# Antibody variants against an HxlR family regulator

The starting design was an antibody Fv set against a largely helical surface of a DNA-binding HxlR family transcriptional regulator from Actinomycetes. All structures and binding effects described here were computed, and none was measured.

Target sequence: MSDYEKVCLIRGDQGRAIRALLDRVADKWSLLVIATLHDTRLRFTDLQRTVPGISQRMLTRTLGHLAEDGLVTRTSYPEVPPRVEYELTPKARTLLPHAIALADWAVQNIDSAASEPRDEDHGVRGTARRDDA

Starting design: VH: QVQLVQSGAEVKKPGASVKVSCKAFGYIFTDYIMHWVRQAPGQGLEWVGWIRPVTGITNYAQKFQGRVTMTRDTSISTAYMELSRLRSDDTAVYYCARLGILFLPLDIWGQGTMVTVSS VL: DIQMTQSPSSVSASVGDRVTIACRASESIIAYLNWYQQRPGKAPQLLIYAASLLHSGVPSRFSGSGSGTDFTLTINSLQPEDFATYYCQQNLRTPWTFGGGTKLEIK

Predicted structure:
Amino acid sequence: MSDYEKVCLIRGDQGRAIRALLDRVADKWSLLVIATLHDTRLRFTDLQRTVPGISQRMLTRTLGHLAEDGLVTRTSYPEVPPRVEYELTPKARTLLPHAIALADWAVQNIDSAASEPRDEDHGVRGTARRDDA
Amino acid sequence: QVQLVQSGAEVKKPGASVKVSCKAFGYIFTDYIMHWVRQAPGQGLEWVGWIRPVTGITNYAQKFQGRVTMTRDTSISTAYMELSRLRSDDTAVYYCARLGILFLPLDIWGQGTMVTVSS
Amino acid sequence: DIQMTQSPSSVSASVGDRVTIACRASESIIAYLNWYQQRPGKAPQLLIYAASLLHSGVPSRFSGSGSGTDFTLTINSLQPEDFATYYCQQNLRTPWTFGGGTKLEIK
């Protein structure tokens, strides 16, 4: 029984809070934003450009959820136009190694299908594909 | 295969500048932060800084602030580190290294570029 | 800046031995601690990240432990290819800093 499954058996308000936090950490966008900020602070537009494929609306939602959870702080500087930067809280810095350990466990124990071809990046640029896949 | 290939060794005089290149192969260059680390002969490793290739944002160790410039050309998947006002204690092997998929480790290193500063 | 201190600076050992290398941070770095192996004339290679997680392809005879300020790299049953220099490195806060290295030599 995995440690995650044990946590899911917790009931009541504490159980709901734990599951909500684990859902946040397992969310693709939340993890990517946290990791991107791990040792620096960034503007919204820099975050959006760094996190592949995230829309403005999804980044806004993600940062809002992270701020509500006490994982990110938003700092506004009085410039024209105003400069807004985001950074991890101390709470988030203690969380990130655990999230990384979970991701590492998942790679080693869940994703064994490394033989699946994923050629979308090269296939977009080329017209031919290897037939042996 | 994933690899980083650096430009060749350089010999420079004090006061000159050097620009080392690091070309990425086998991965999406803009998805990963690139770090630069140096190692003086017979010495340990010293972090110089990093660049985010997608944005060009940099972060330099204070020791190098004002002398180092990190840039990149995303069209050729290449990062650059330029160090100016060279002095003899800048003699070192300069490595580029990619910040890995889990955002904590430097998982792929270039072969190193020896920069020798001598009169 | 966070100072990283490694001990010992060198160690002589035989094939088959168990070796332990220590790394100490000047302040808590939580688990933001990585270990690299550098063979003579080669670039460093990642062994362990996040204090205890083995990088892909690293033999299980390598292990890392510790949190906070005190960390350990252990090599069980040394092999000939393990004779190299080992570096710890913190990445909690810039500037990222390395330990001074531990040279592992064949006895």

The prefixes H: and L: mark the antibody's heavy and light chains, and target residues have no prefix. Numbering runs sequentially along each chain and follows no antibody scheme.

CDR-H2 lay against D39, T40, D46, R49 and T50, while H:F103 and H:L104 in CDR-H3 met A35 and I100. The light chain followed the helix from R93 to D104 and also hydrogen-bonded to H38 and D39. Each design was built from and compared with the template, meaning the best design up to that point.

## 1. H:R52I

H:R52I was predicted to be advantageous and became the template. The CDR-H2 arginine had hydrogen-bonded to the T36 backbone, whereas isoleucine only grazed L42 and T50. The antibody shifted, and L:Y32 gained contact with L96. A compact, uncharged side chain may have let the whole interface settle better.

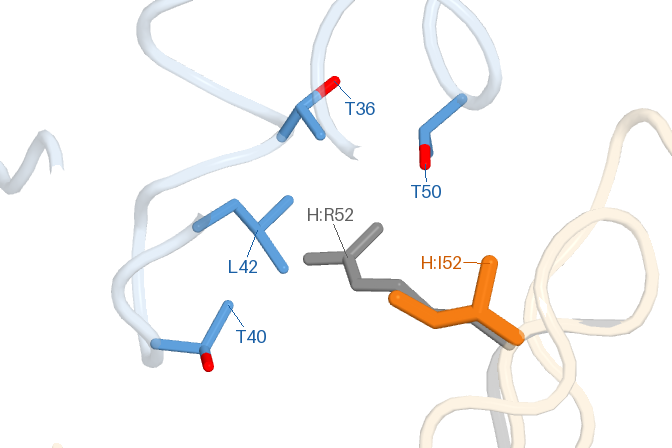
H:R52I is shown with the old side chain in gray, the new one in orange, and target residues T36, T40, L42 and T50 in blue. Only one of the repeated predictions is pictured each time, with dashes for its possible hydrogen bonds; a bond that most other predictions lack is treated as absent in the text.

## 2. H:I57K

The replacement H:I57K was predicted to be damaging and was dropped. This CDR-H2 position exchanged contact with D46 for L42, and the lysine formed no salt bridge with the aspartate. Elsewhere, H:L104 gained H38, but H:W50 lost its hydrogen bond to D39 and L:Y32 left L96, which may explain the cost.

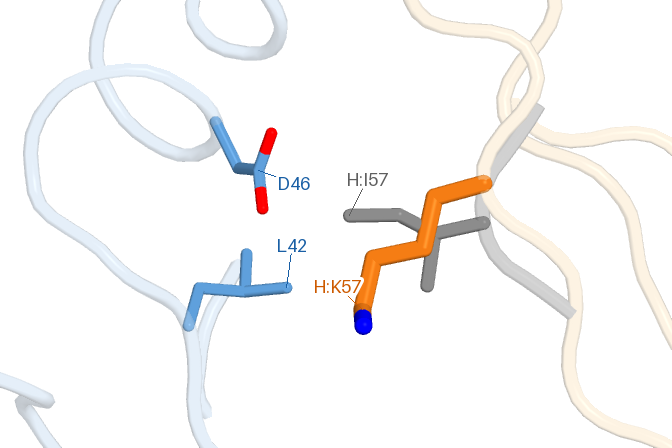
H:I57K appears beside target residues L42 and D46.

## 3. L:L53F

L:L53F was predicted to be strongly damaging, so the template stayed. Leucine in CDR-L2 had fitted against I100, A101 and D104, but phenylalanine kept only A101. Although both are hydrophobic, the rigid ring probably matched this helical surface less well than the branched chain.

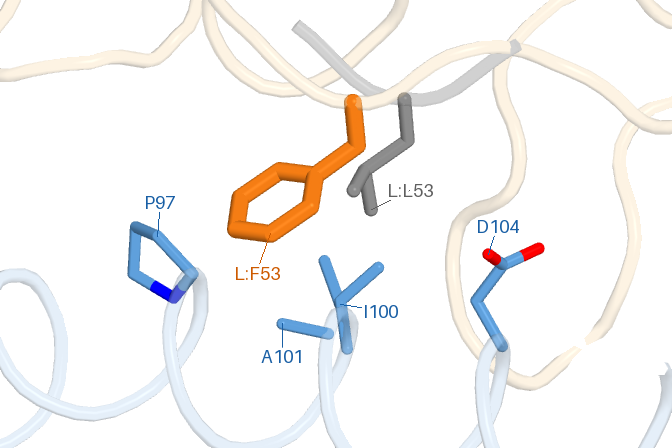
L:L53F is drawn with target residues P97, I100, A101 and D104.

## 4. H:V54Y/L:A31L/L:W96L

Together, H:V54Y/L:A31L/L:W96L were predicted to be severely damaging and were discarded. In the template, H:V54 brushed R49 and T50, L:A31 rested on P97, and L:W96 hydrogen-bonded to D39. Larger residues might have crowded the first two sites, and a leucine side chain cannot donate that bond. The variant could not be placed reliably, so these remained conjectures.

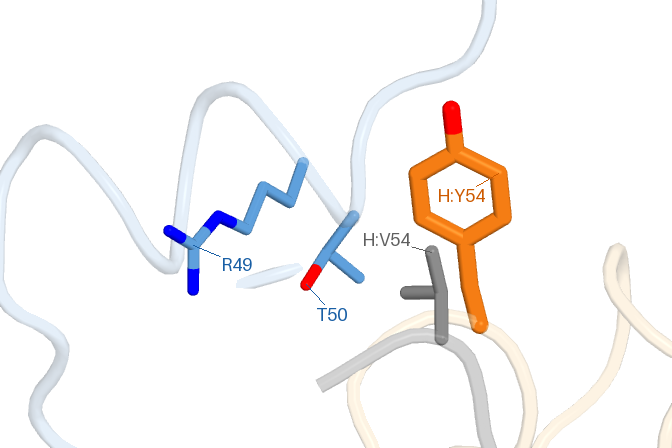
H:V54Y is shown near target residues R49 and T50.

## 5. L:Y32A/L:N91T/L:L92A

The prediction for L:Y32A/L:N91T/L:L92A was strongly damaging, and none was kept. L:Y32 in CDR-L1 had touched H38, R93, L96 and P97 while hydrogen-bonding to the R93 backbone. In CDR-L3, the L:N91 backbone had bonded to H38, and L:L92 had made only glancing contacts. Losing the broad aromatic surface was a plausible cause, but the variant's position was uncertain and the replacements were not separated.

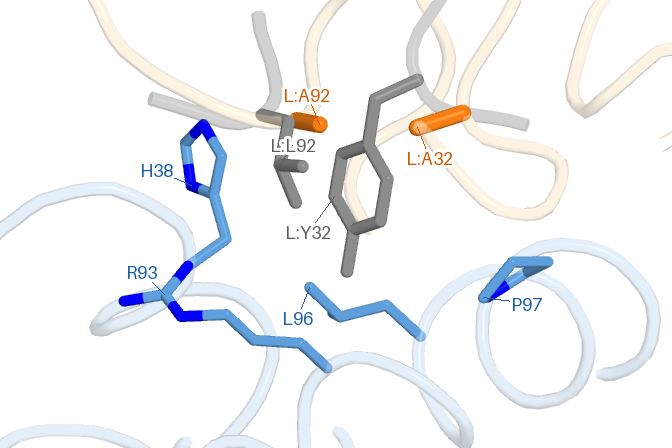
L:Y32A and L:L92A appear with target residues H38, R93, L96 and P97.

## 6. H:F103Y/L:L53V/L:N91D

H:F103Y/L:L53V/L:N91D was predicted to be highly damaging and was set aside. It added a hydroxyl to a ring that had met nonpolar L31 and A35, shortened the leucine facing I100, A101 and D104, and introduced a charge near H38. Any of these could have hurt, and no dependable model of the complex emerged to distinguish them.

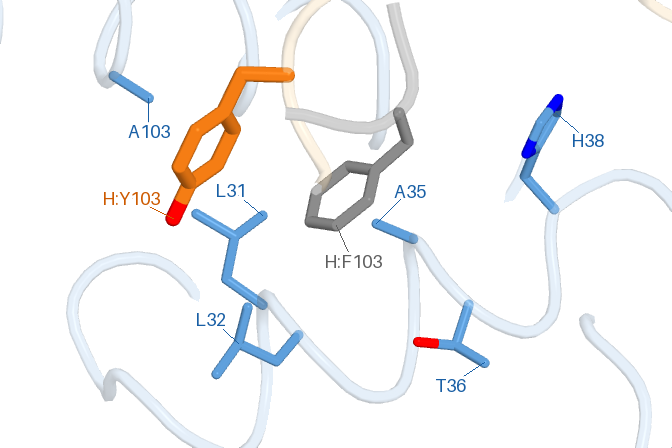
H:F103Y is laid onto the earlier design's pose, with target residues including L31, A35 and A103.

## 7. H:T55I/H:G100N/H:P105K

H:T55I/H:G100N/H:P105K was predicted to be advantageous, and all three were carried forward. H:I55 touched D46 and R49 as threonine had, perhaps suiting the carbon portions of those side chains better. Neither CDR-H3 position held a steady target contact before or after. However, the antibody moved, bringing H:I101 onto A35 and taking H:F103 from A35 to A103 and D104. An indirect effect on the loop was possible, though no single replacement could be credited.

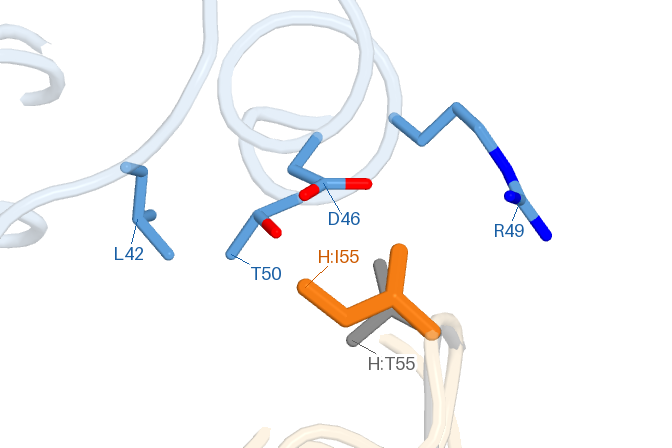
H:T55I is drawn among target residues L42, D46, R49 and T50.

## 8. H:I33W/H:I57K/H:N100Y

The combination H:I33W/H:I57K/H:N100Y was predicted to be advantageous and became the template. In CDR-H1, tryptophan reached T36 and T50 where isoleucine had made no lasting contact, plausibly filling a gap. H:K57 gave up D46 and hydrogen-bonded to the R41 backbone, while H:Y100, like the asparagine, had no steady partner on the target. L:W96 also gained packing against D39.

H:I57K alone had been unfavorable in design 2. Either its new surroundings suited it better or its companions outweighed its cost.

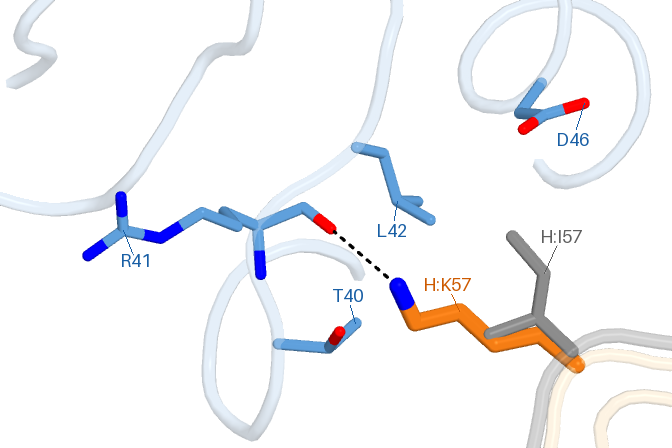
H:I57K appears with target residues T40, R41, L42 and D46.

## 9. H:P53V

H:P53V was predicted to be tolerated, with no clear gain, and was not adopted. Neither residue at this CDR-H2 position consistently touched the target. Packing changed elsewhere, with L:I30 gaining R93 and H:V54 losing R49, for example, but these changes apparently balanced out.

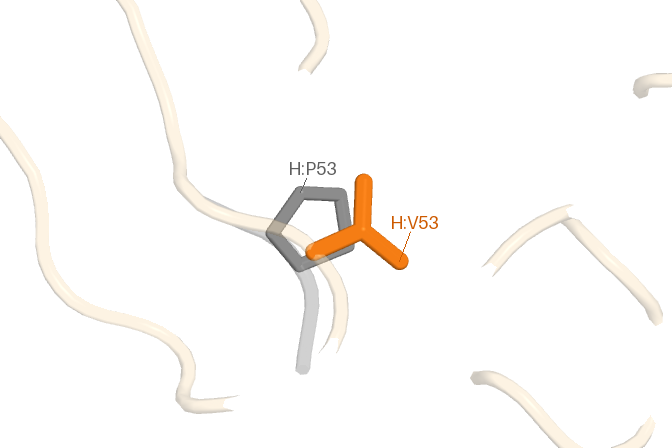
H:P53V is shown with no target residue close enough to draw.

## 10. H:Y32R/H:I55M/H:L104K

H:Y32R/H:I55M/H:L104K was predicted to be damaging, leaving the template unchanged. H:K104 kept leucine's contacts with H38, L96 and I100, and added a hydrogen bond to the A35 backbone and a salt bridge with D39. Burying a charge among nonpolar residues may have cost more than those bonds returned. Other causes were possible: although H:R32 had no steady target contact, H:M55 traded R49 for L42, and H:W33, H:W50 and H:V54 each lost packing they had made before.

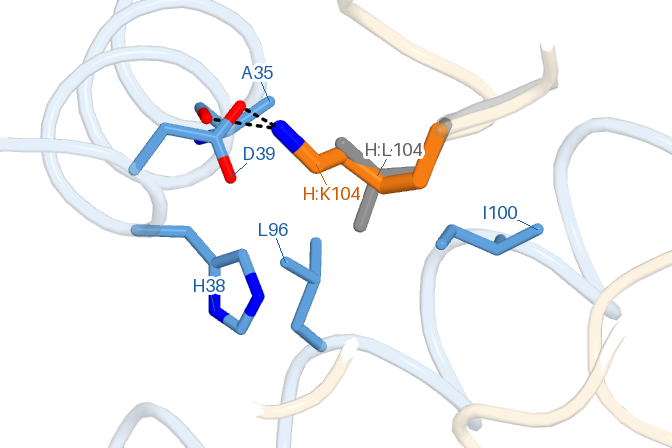
H:L104K is drawn with target residues A35, H38, D39, L96 and I100.

## 11. H:I55Y/L:I30Q/L:Y49N

The set H:I55Y/L:I30Q/L:Y49N was predicted to be severely damaging and was rejected. H:Y55 kept D46 but lost R49, while L:Q30 still touched T94. The framework residue L:Y49 had covered I100 and hydrogen-bonded to D104, whereas the shorter asparagine merely skimmed I100. The bond from H:K57 to R41 and the contact of L:A31 with P97 also disappeared, so the losses spanned both chains.

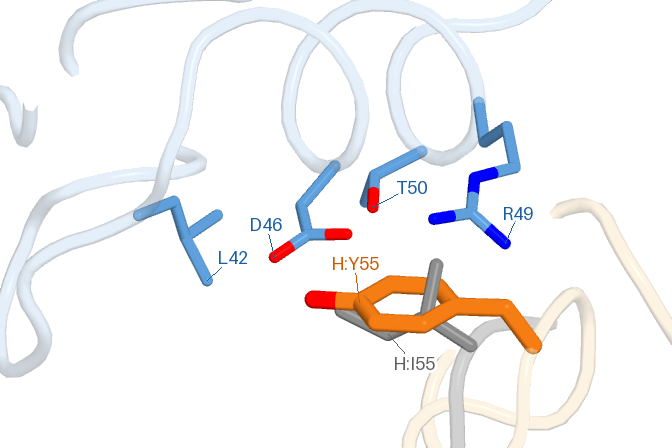
H:I55Y appears beside target residues L42, D46, R49 and T50.

## 12. L:Y49L

On its own, L:Y49L was predicted to be tolerated, and the template kept its tyrosine. Leucine scarcely reached I100 and made no bond to D104, and L:A31 again left P97. These losses were therefore unlikely to explain design 11 by themselves, which pointed to asparagine's polarity or the accompanying replacements.

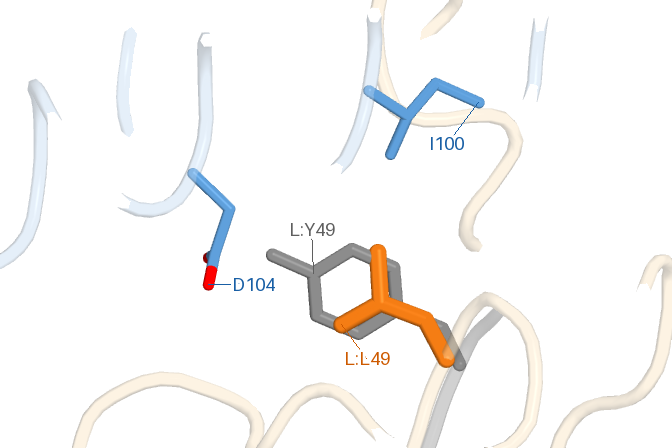
L:Y49L is shown with target residues I100 and D104.

## 13. H:I55L

H:I55L was predicted to be neutral and was not retained. Leucine preserved the contacts with D46 and R49 and added T50, suggesting that either branched hydrocarbon suited the site. H:K57 exchanged its R41 hydrogen bond for contact with T40 at no evident cost.

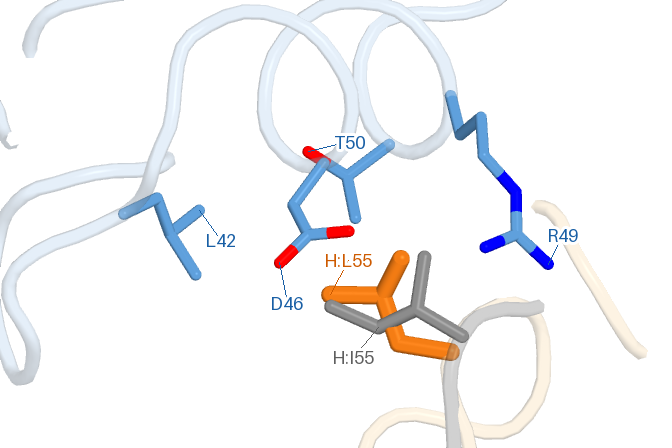
H:I55L is drawn near target residues L42, D46, R49 and T50.

## 14. H:D31R/H:W33R/H:K57I

H:D31R/H:W33R/H:K57I was predicted to be tolerated but did not displace the template. H:R31 still met P52, and H:I57 returned to D46 as the antibody shifted. H:R33 replaced tryptophan's packing with a hydrogen bond to the T36 backbone and a salt bridge to D39. Polar bonds may have stood in for aromatic contact, although opposing effects could also have cancelled.

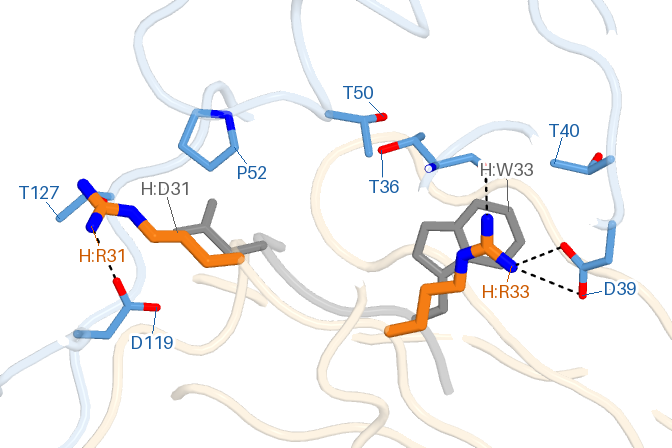
H:W33R and H:D31R appear with target residues including T36, D39, T50 and P52.

## 15. H:G26D/H:D31E/H:L104F

H:G26D/H:D31E/H:L104F was predicted to be tolerated, and the template stood. In CDR-H1, H:D26 had no steady target contact and H:E31 remained on P52. H:F104 kept H38 but lost L96 and I100. The contacts did not explain why this cost so little.

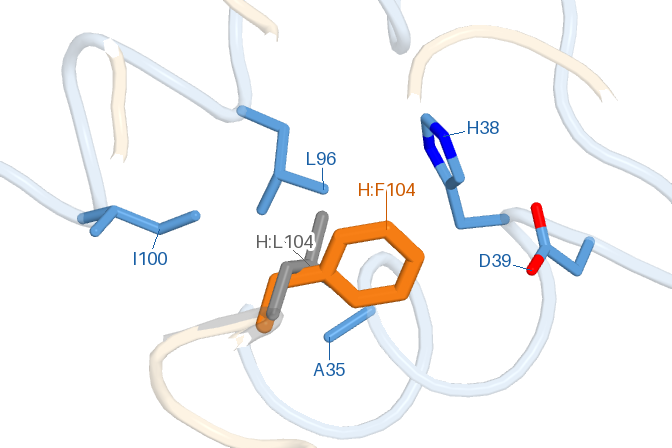
H:L104F is shown with target residues A35, H38, D39, L96 and I100.

## The best design and what the target favors

Design 8 was the best overall, with a confidently modelled interface and far better predicted binding than the start. It carried H:I33W/H:R52I/H:T55I/H:I57K/H:G100Y/H:P105K.

Final design: VH: QVQLVQSGAEVKKPGASVKVSCKAFGYIFTDYWMHWVRQAPGQGLEWVGWIIPVIGKTNYAQKFQGRVTMTRDTSISTAYMELSRLRSDDTAVYYCARLYILFLKLDIWGQGTMVTVSS VL: DIQMTQSPSSVSASVGDRVTIACRASESIIAYLNWYQQRPGKAPQLLIYAASLLHSGVPSRFSGSGSGTDFTLTINSLQPEDFATYYCQQNLRTPWTFGGGTKLEIK

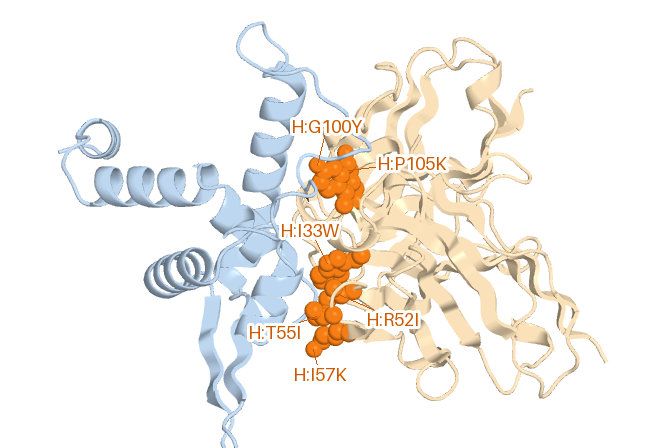
The final complex shows the target in pale blue and the binder in pale orange, with side chains that differ from the start as orange spheres.

The predictions favor keeping the light chain fitted to the R93–D104 helix, with aromatic L:Y32 and leucine at L:53, and preserving the bonds from the L:N91 backbone to H38 and from L:W96 to D39. Of these positions, only L:53 was varied alone. L:49 accepts tyrosine or leucine.

On the heavy chain, they favor isoleucine over arginine at H:52 and isoleucine or leucine at H:55. They also support a long-reaching tryptophan or arginine at H:33 and a hydrophobic stretch from H:101 to H:104, though that evidence came from combined replacements.

They disfavor phenylalanine at L:53 and, less certainly, a charge at H:104, tyrosine at H:55, and removal of the rings at L:32 or L:96. Across this surface, a close fit of nonpolar side chains appears to be a better guide to predicted binding than added hydrogen bonds or salt bridges.